# Side-chain substitutions in a minibinder against a Mesorhizobium hydrolase

An exposed β-strand flanked by greasy side chains poses a double chemical problem: its backbone needs hydrogen-bond partners, while the surrounding surface needs nonpolar cover of the right shape. The target, an alpha/beta fold hydrolase from an unclassified Mesorhizobium, possibly only a portion of the protein, presented such a site.

Target sequence: MQSFTHDGFELTFLDRQPASGEGDPVLMIHGFASSHYVNWVSPGWFKTLNDAGYRAIAFDNRGHGSSSKSYEEADYTPVKMASDAAALLGHLGIGRAHVMGYSMGARIAAFMALSDPDKVATLVFGGLGIGMVDGVGDWDPIAAALLADDPAATSPV

Starting 93-residue minibinder: SSIPPPTPRFKRSPGGDPIFVAISDNGDLFVAFNADALPEALELVKEIAERIKNGDPELAEEYPNFTPDDDDGDDFSFYLKDFFLAFLEDLLS

The two are predicted to dock like this:
Amino acid sequence: MQSFTHDGFELTFLDRQPASGEGDPVLMIHGFASSHYVNWVSPGWFKTLNDAGYRAIAFDNRGHGSSSKSYEEADYTPVKMASDAAALLGHLGIGRAHVMGYSMGARIAAFMALSDPDKVATLVFGGLGIGMVDGVGDWDPIAAALLADDPAATSPV
Amino acid sequence: SSIPPPTPRFKRSPGGDPIFVAISDNGDLFVAFNADALPEALELVKEIAERIKNGDPELAEEYPNFTPDDDDGDDFSFYLKDFFLAFLEDLLS
């Protein structure tokens, strides 16, 4: 396990290349009360992605797993947590990646794509359950910002 | 009317970019797309979320449910792997 410092947090991550060489990067963002290990390592995501030729990357979000914690609620906004993900790509010298988020991690991935559009090639959202349906309205600032572009076309954001 | 036609597994944005959608037996939503389709994908997520909340009976015909394979003992994660890899393969073709 490796770590880097961002916004005063020490963030722990795993970065694994496929056996075939240097693969296209896939960044995986875990859900609430989880960790990179529980969400992505234990179910075999690193093996699956590496066997398919992708570089697999996951980290423990601030306040989770082996990463630094804060007791200030203001430290846990989706914008700040998304900035951690973007900073990890910068730390690794990755200009653009596929980004996957599970539950809370999906919301973080969406904010990452809004805040750092040049760093996100594709998005995969998983685990948006019934409870998250009521929380989808909290994505309205993202939708409003993106609707400032021409929504009738496949426009770059 | 006899057997209805299969419901597509994904929906395309107005610009033609695919937005892959799957809904599990428990109502969990999975979506995959090129990042430039984020506005369309968010609107689609909001639309599907409202339909789930309202118990829309046509939703299951439009987005067929999947039955998880318990090969790894984590049906949810296994389905998500297949969904993600299928999306990436389509993106590269």

All structures and binding effects described here came from computation, not measurement.

The binder's third strand paired with the target around Leu123 and Phe125. Its first helix lay against target Trp139 and Ile142, and its second against target Trp45 and Met100. Each design was built from, and compared with, the best so far, called the working design. Substitutions always refer to the binder.

## Leu29Val + Phe33Ser

Binding was evaluated for Leu29Val + Phe33Ser, which was predicted to hurt it. Both lay on the pairing strand. Val29 lost leucine's packing on target Leu128, and its backbone bond moved to Gly127. Ser33 kept its backbone bond to target Leu123 but no longer covered Leu123 or Phe125. Lost nonpolar burial was a plausible cause.

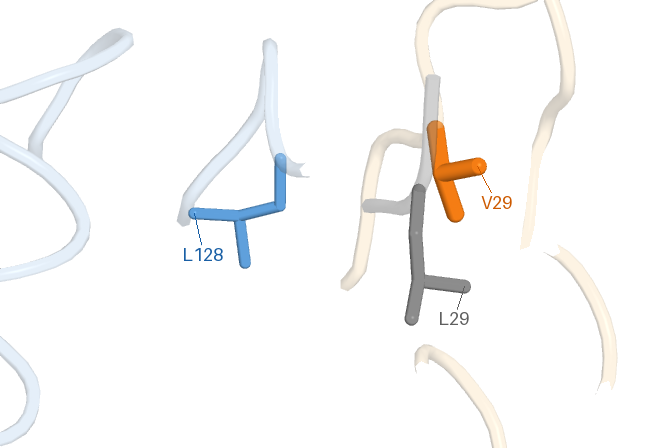
Leu29Val beside target Leu128, with the old side chain gray, the new one orange and the target blue. In every panel, a dashed line is a polar contact in that particular model; the description keeps to bonds found in a majority of the models.

## Ala35Phe + Asp36Ile + Asp74Leu

According to the structural model, Ala35Phe + Asp36Ile + Asp74Leu sharply decreased binding. No reliable complex emerged from these loop changes. Ala35 had rested on target Val120 and bonded to the Ala121 backbone, while the aspartates had contributed little contact. Crowding by phenylalanine was one possibility.

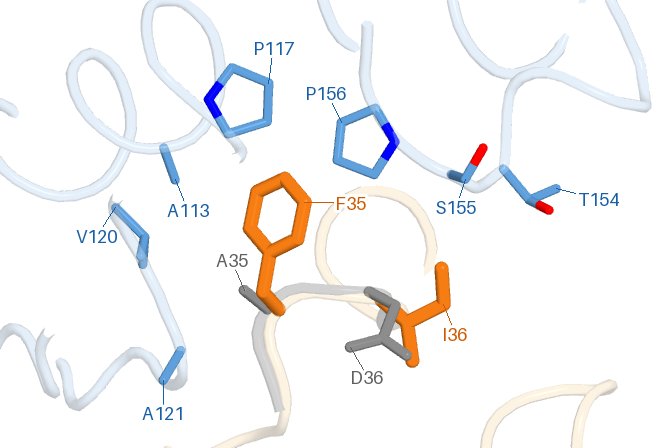
Ala35Phe and Asp36Ile near target Pro117, Val120 and Ala121.

## Val45Ile + Ala49Arg

With Val45Ile + Ala49Arg, the complex was predicted to form more readily. In the first helix, Val45 had only grazed target Leu128; the longer isoleucine reached Phe125, Leu128 and Trp139. Arg49 exchanged alanine's contact with target Val133 for packing on Trp139 and a hydrogen bond to the Leu128 backbone. Fuller coverage of this hydrophobic patch probably helped, and both substitutions entered the working design.

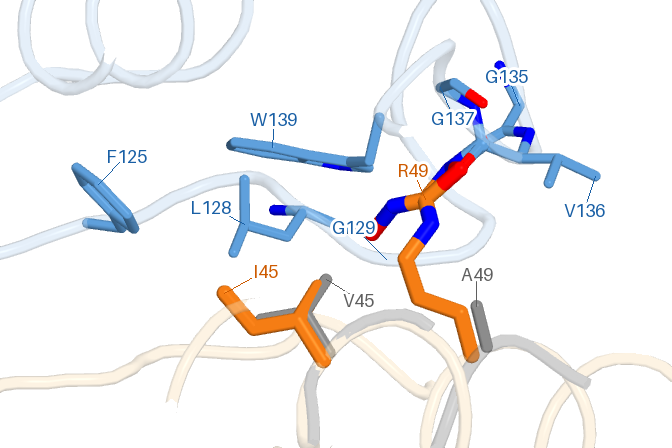
Val45Ile and Ala49Arg against target Phe125, Leu128 and Trp139.

## Leu38Tyr + Lys81Phe

Evaluation of Leu38Tyr + Lys81Phe predicted much poorer binding. In the first helix, Tyr38 kept leucine's contacts with target Leu114 and Leu123 but lost Phe125. In the second, Phe81 still lay on target Trp45 and Thr48 but could not donate lysine's hydrogen bond to the Pro43 backbone. Binder Leu42 also left target Trp139, suggesting a disturbed fit.

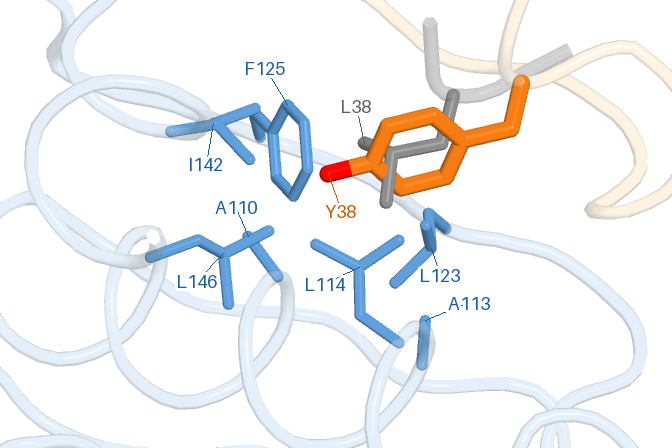
Leu38Tyr among target Leu114, Leu123 and Phe125.

## Phe33Tyr + Leu42Ile + Lys46Tyr

The model indicated that Phe33Tyr + Leu42Ile + Lys46Tyr greatly decreased binding, and it offered no dependable pose. The changes added a hydroxyl to the ring covering target Leu123 and Phe125, altered the branching against Trp139, Ile142 and Leu146, and removed the charge paired with Asp140. Any could have contributed.

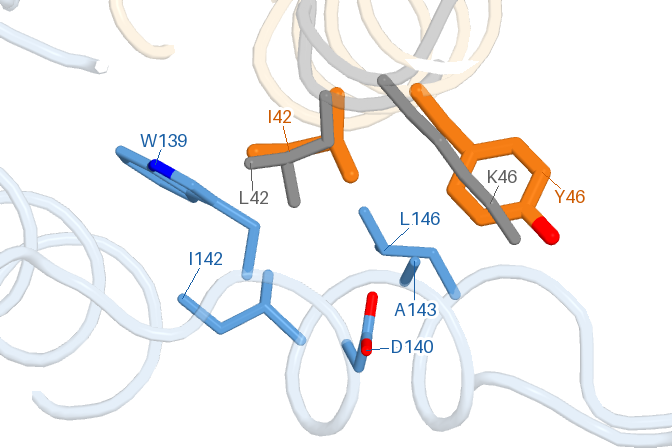
Leu42Ile and Lys46Tyr near target Trp139, Asp140 and Ile142.

## Gly27Ala + Ala35Glu + Leu92Val

Upon substitution with Gly27Ala + Ala35Glu + Leu92Val, the modelled complex formed less readily. Strand position 27 remained marginal, Glu35 kept alanine's contacts and added target Pro117, and Val92 lost a faint touch on target Tyr54. These small differences did not explain the decline.

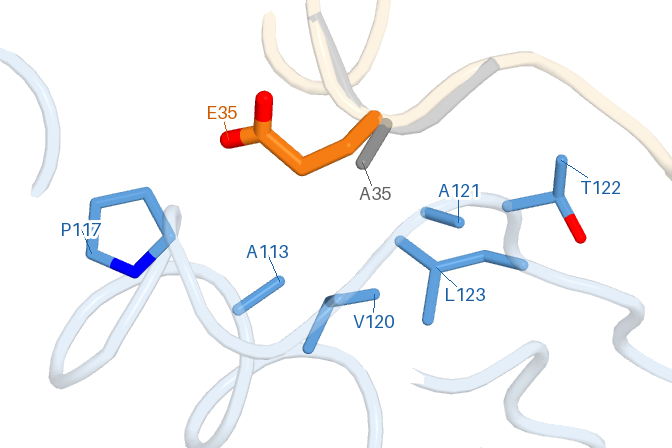
Ala35Glu beside target Pro117, Val120 and Ala121.

## Val31Ile + Leu38Gly + Lys81Leu

Val31Ile + Leu38Gly + Lys81Leu was predicted to hurt binding severely. The binder could not be placed with confidence. Ile31 enlarged a strand residue paired with target Phe125, Gly38 removed a side chain from the Leu114 and Leu123 patch, and Leu81 lacked a donor for the Pro43 backbone. Glycine may also have destabilized the first helix.

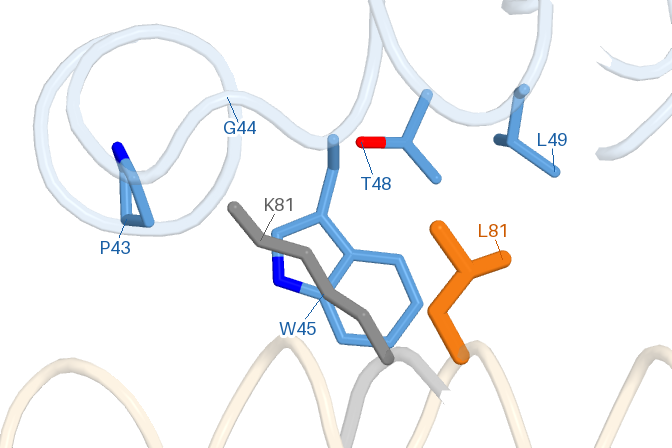
Lys81Leu near target Pro43, Trp45 and Thr48.

## Gly27Pro + Val31Thr + Leu92Ile

According to the model, Gly27Pro + Val31Thr + Leu92Ile strongly decreased binding. The pose was too uncertain to interpret. Proline restricted the strand near target Gly129 and Ile130, threonine added polarity opposite Phe125, and isoleucine replaced a residue that had scarcely reached Tyr54. Disrupted strand pairing was conceivable.

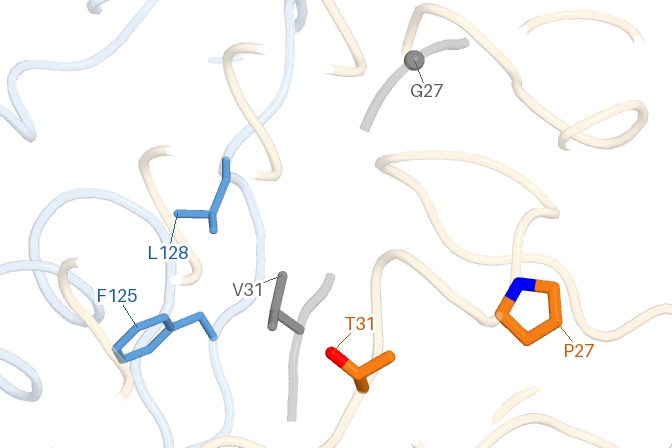
Gly27Pro and Val31Thr, laid onto the working design's pose, with target Phe125 and Leu128.

## Leu29Phe + Phe33Met + Lys46Ile

With Leu29Phe + Phe33Met + Lys46Ile, the complex was expected to form about as readily. Phe29 packed on target Leu128 and Gly129 but lost its backbone bond. Met33 preserved phenylalanine's contacts, suggesting that a flexible nonpolar chain could replace the ring. Ile46 traded the salt bridge to target Asp140 for packing on Trp139 and Ala143. The working design stayed unchanged.

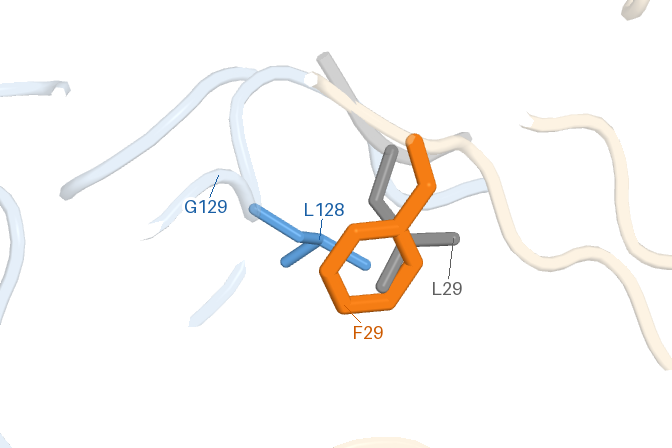
Leu29Phe against target Leu128 and Gly129.

## Phe30Leu + Ala35Lys + Lys81Arg

Binding was evaluated for Phe30Leu + Ala35Lys + Lys81Arg, which was computed to weaken it. Leu30 largely lost the ring's packing on target Gly126. Lys35 gained a bond to the target Pro117 backbone but approached the like-charged Arg96. Arg81 still bonded to target Pro43 while leaving Thr48. Repulsion and thinner packing may have outweighed the new bond.

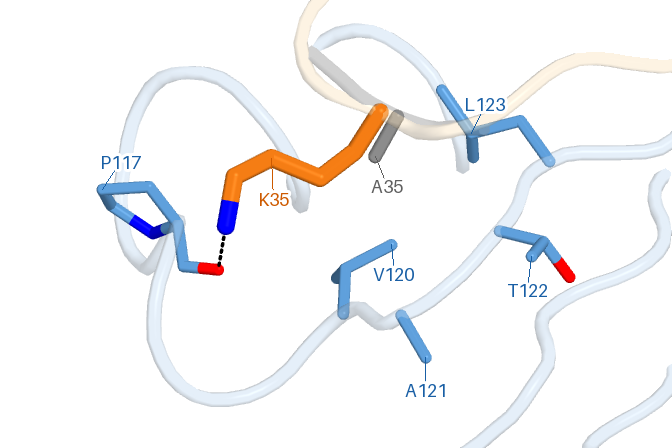
Ala35Lys near target Pro117, Val120 and Ala121.

## Asn34Lys + Phe84Ala

In the structural model, Asn34Lys + Phe84Ala increased binding. Strand position 34 only brushed target Ala121 and Thr122, before and after. In the second helix, Ala84 kept target Trp45 but gave up Met100 and Val124, while binder Leu80 gained Gly126. Removing the ring may have let the helix settle better, although neither substitution was tested alone. Both were carried forward.

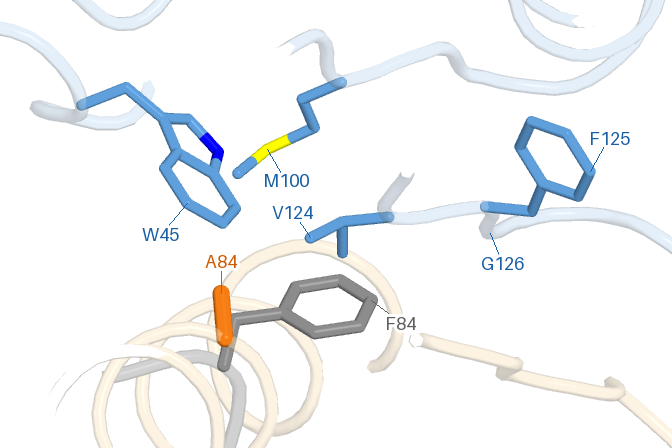
Phe84Ala facing target Trp45, Met100 and Val124.

## Ser77Leu + Lys81Glu

After Ser77Leu + Lys81Glu, the predicted complex formed less readily. Leu77, in the second helix, replaced a hydrogen bond to target Trp45 with packing on Tyr102. Glu81 bonded to target Thr48 instead of the Pro43 backbone, whose carbonyl needs a donor. Binder Leu29 also lost its backbone bond to target Leu128. The new contacts apparently failed to compensate.

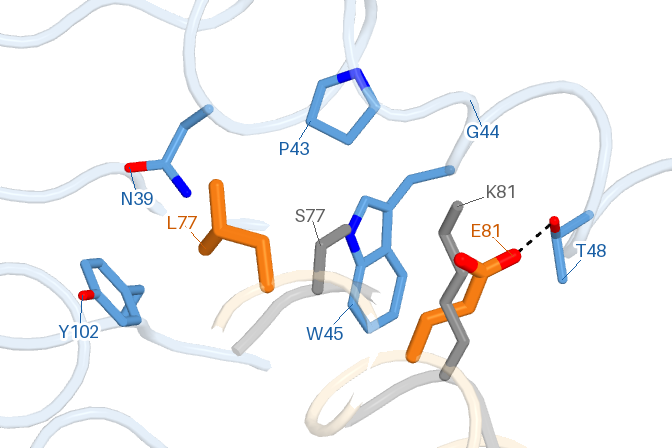
Ser77Leu and Lys81Glu near target Pro43, Trp45, Thr48 and Tyr102.

## Phe33Pro + Pro39Ser

Phe33Pro + Pro39Ser was predicted to hurt binding badly. Pro33 retained contacts with target Leu123 and Phe125, and first-helix position 39 made no consistent contact either way, but the pose shifted. Proline lacks an amide hydrogen and may have distorted the pairing strand.

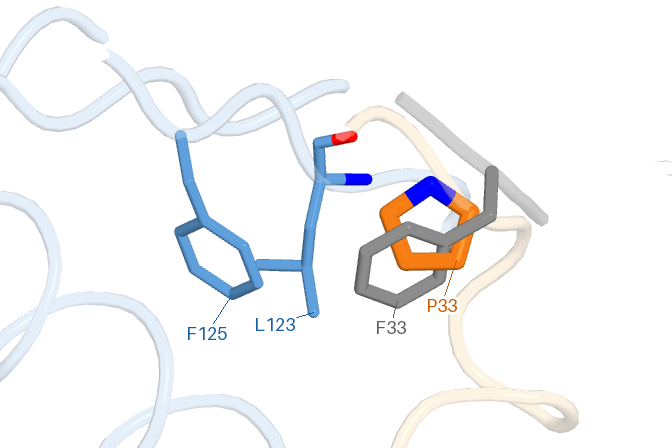
Phe33Pro against target Leu123 and Phe125.

## Ala35Pro + Arg49Ile

According to the model, Ala35Pro + Arg49Ile greatly decreased binding. Pro35 packed on target Val120 and Ala121 but lost the backbone bond to Ala121, consistent with its missing amide hydrogen. Ile49 lay on target Ile130 and Val133, giving up arginine's contacts with Leu128 and Trp139. Extra packing seemingly could not replace the lost interactions.

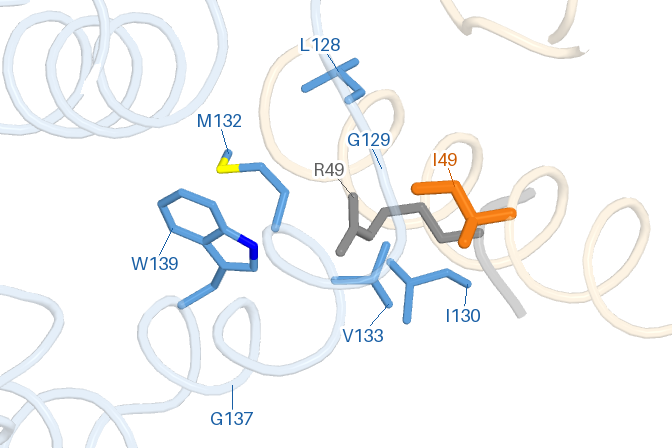
Arg49Ile near target Leu128, Ile130, Val133 and Trp139.

## Leu29Ile + Ala35Ser + Leu88Arg

With Leu29Ile + Ala35Ser + Leu88Arg, the complex was computed to form less readily. Ser35 added bonds to the backbone of target Val120 and Ala121. However, Ile29 lost its backbone bond to target Leu128, and Arg88 abandoned leucine's snug contact with target Tyr54 and His98, a spot that probably preferred a nonpolar group.

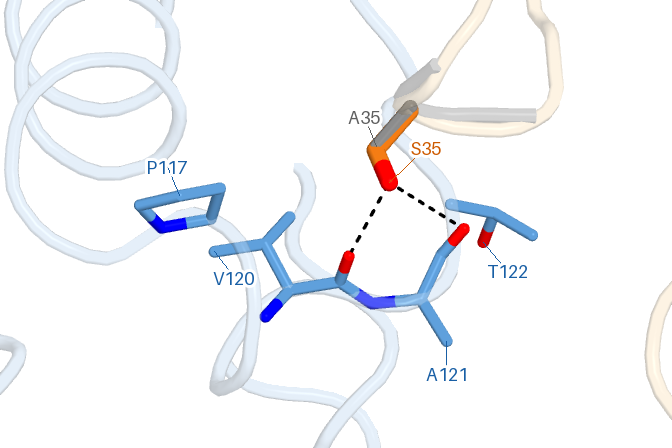
Ala35Ser beside target Val120 and Ala121.

## Phe33Glu + Pro39Gln

Evaluation of Phe33Glu + Pro39Gln predicted a large loss of binding. Glu33 lost both packing and backbone pairing with the target strand, while Gln39 merely skimmed target Leu146 and Leu147. A carboxylate would be costly to bury against target Leu123 and Phe125, which probably explained its withdrawal.

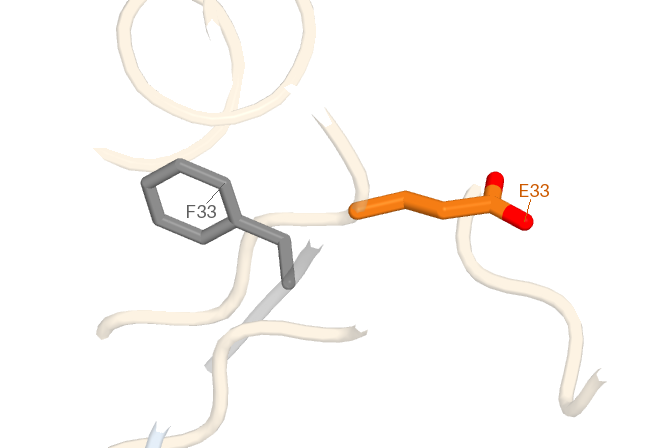
Phe33Glu with the old binder laid onto the new pose, where no target residue is close enough to be drawn.

## Val31Ala + Leu80Phe + Leu92Arg

The structural model indicated that Val31Ala + Leu80Phe + Leu92Arg increased binding. Ala31 preserved the backbone bond to target Phe125. Phe80 extended leucine's contacts with target Trp45 and Gly126 across Trp40, Met100, Tyr102, Val124 and Phe125, a pocket well suited to an aromatic ring. Arg92 turned a weak touch into packing on target Tyr54 and hydrogen bonds to Tyr54 and the Ala52 backbone. Binder Leu88 and Glu89 also bonded to that tyrosine. The substitutions joined the working design together, their shares of the gain unresolved.

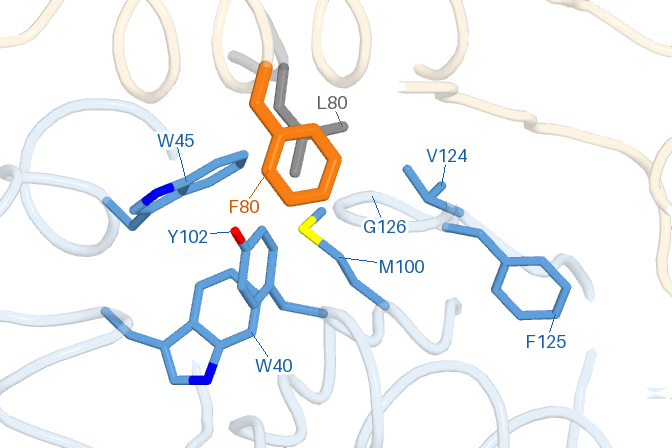
Leu80Phe among target Trp40, Trp45, Met100 and Tyr102.

## Arg49Ala + Asp82Gln + Arg92Ile

Upon substitution with Arg49Ala + Asp82Gln + Arg92Ile, the modelled complex formed about as readily. Ala49 moved its contact from target Leu128 and Trp139 to Ile130, Ile92 lost the bonds around target Tyr54, and position 82 stayed out of contact. Binder Ile45 and Phe83 gained packing that may have compensated. Neither arginine appeared indispensable, but the working design was retained.

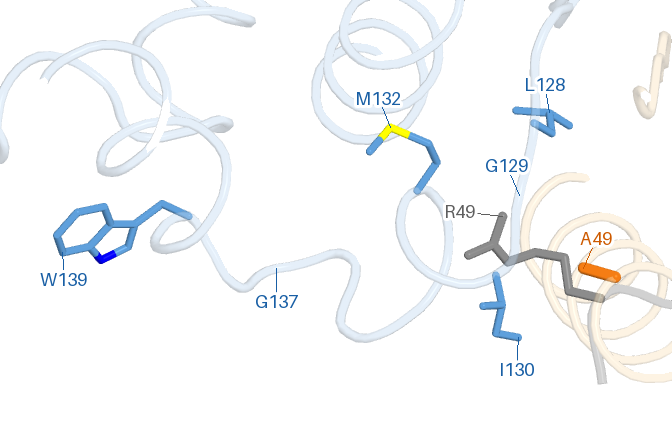
Arg49Ala near target Leu128, Ile130 and Trp139.

## What the predictions favor

The best design carried Val31Ala, Asn34Lys, Val45Ile, Ala49Arg, Leu80Phe, Phe84Ala and Leu92Arg. It had a confidently modelled interface and far better predicted binding than the start.

Final sequence: SSIPPPTPRFKRSPGGDPIFVAISDNGDLFAAFKADALPEALELIKEIRERIKNGDPELAEEYPNFTPDDDDGDDFSFYFKDFALAFLEDLRS

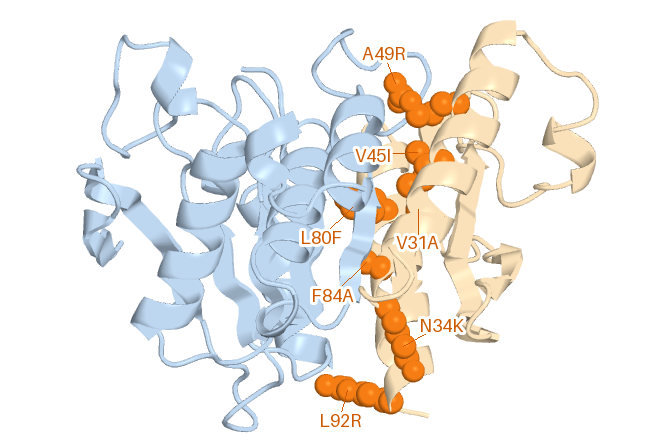
The final complex, with the target pale blue, the binder pale orange and side chains differing from the start as orange spheres.

The predictions favored backbone pairing through binder positions 27, 29, 31, 33 and 35, with leucine at 29 and phenylalanine or methionine at 33. In the first helix, they favored Leu38, Leu42 and Ile45 over the patch around target Leu123, Phe125 and Trp139. In the second, they favored aromatic Phe80 beside small Ala84, nonpolar Phe87 and Leu88, and Lys81 donating to the target Pro43 backbone. The polar contacts of binder Lys46, Arg49 and Arg92 looked more replaceable.

Because substitutions came in groups, individual preferences remained inferences. The predictions argued against proline in the pairing segment, polar side chains at binder position 33, arginine at 88, and replacing Ala35, Leu38 or Lys81.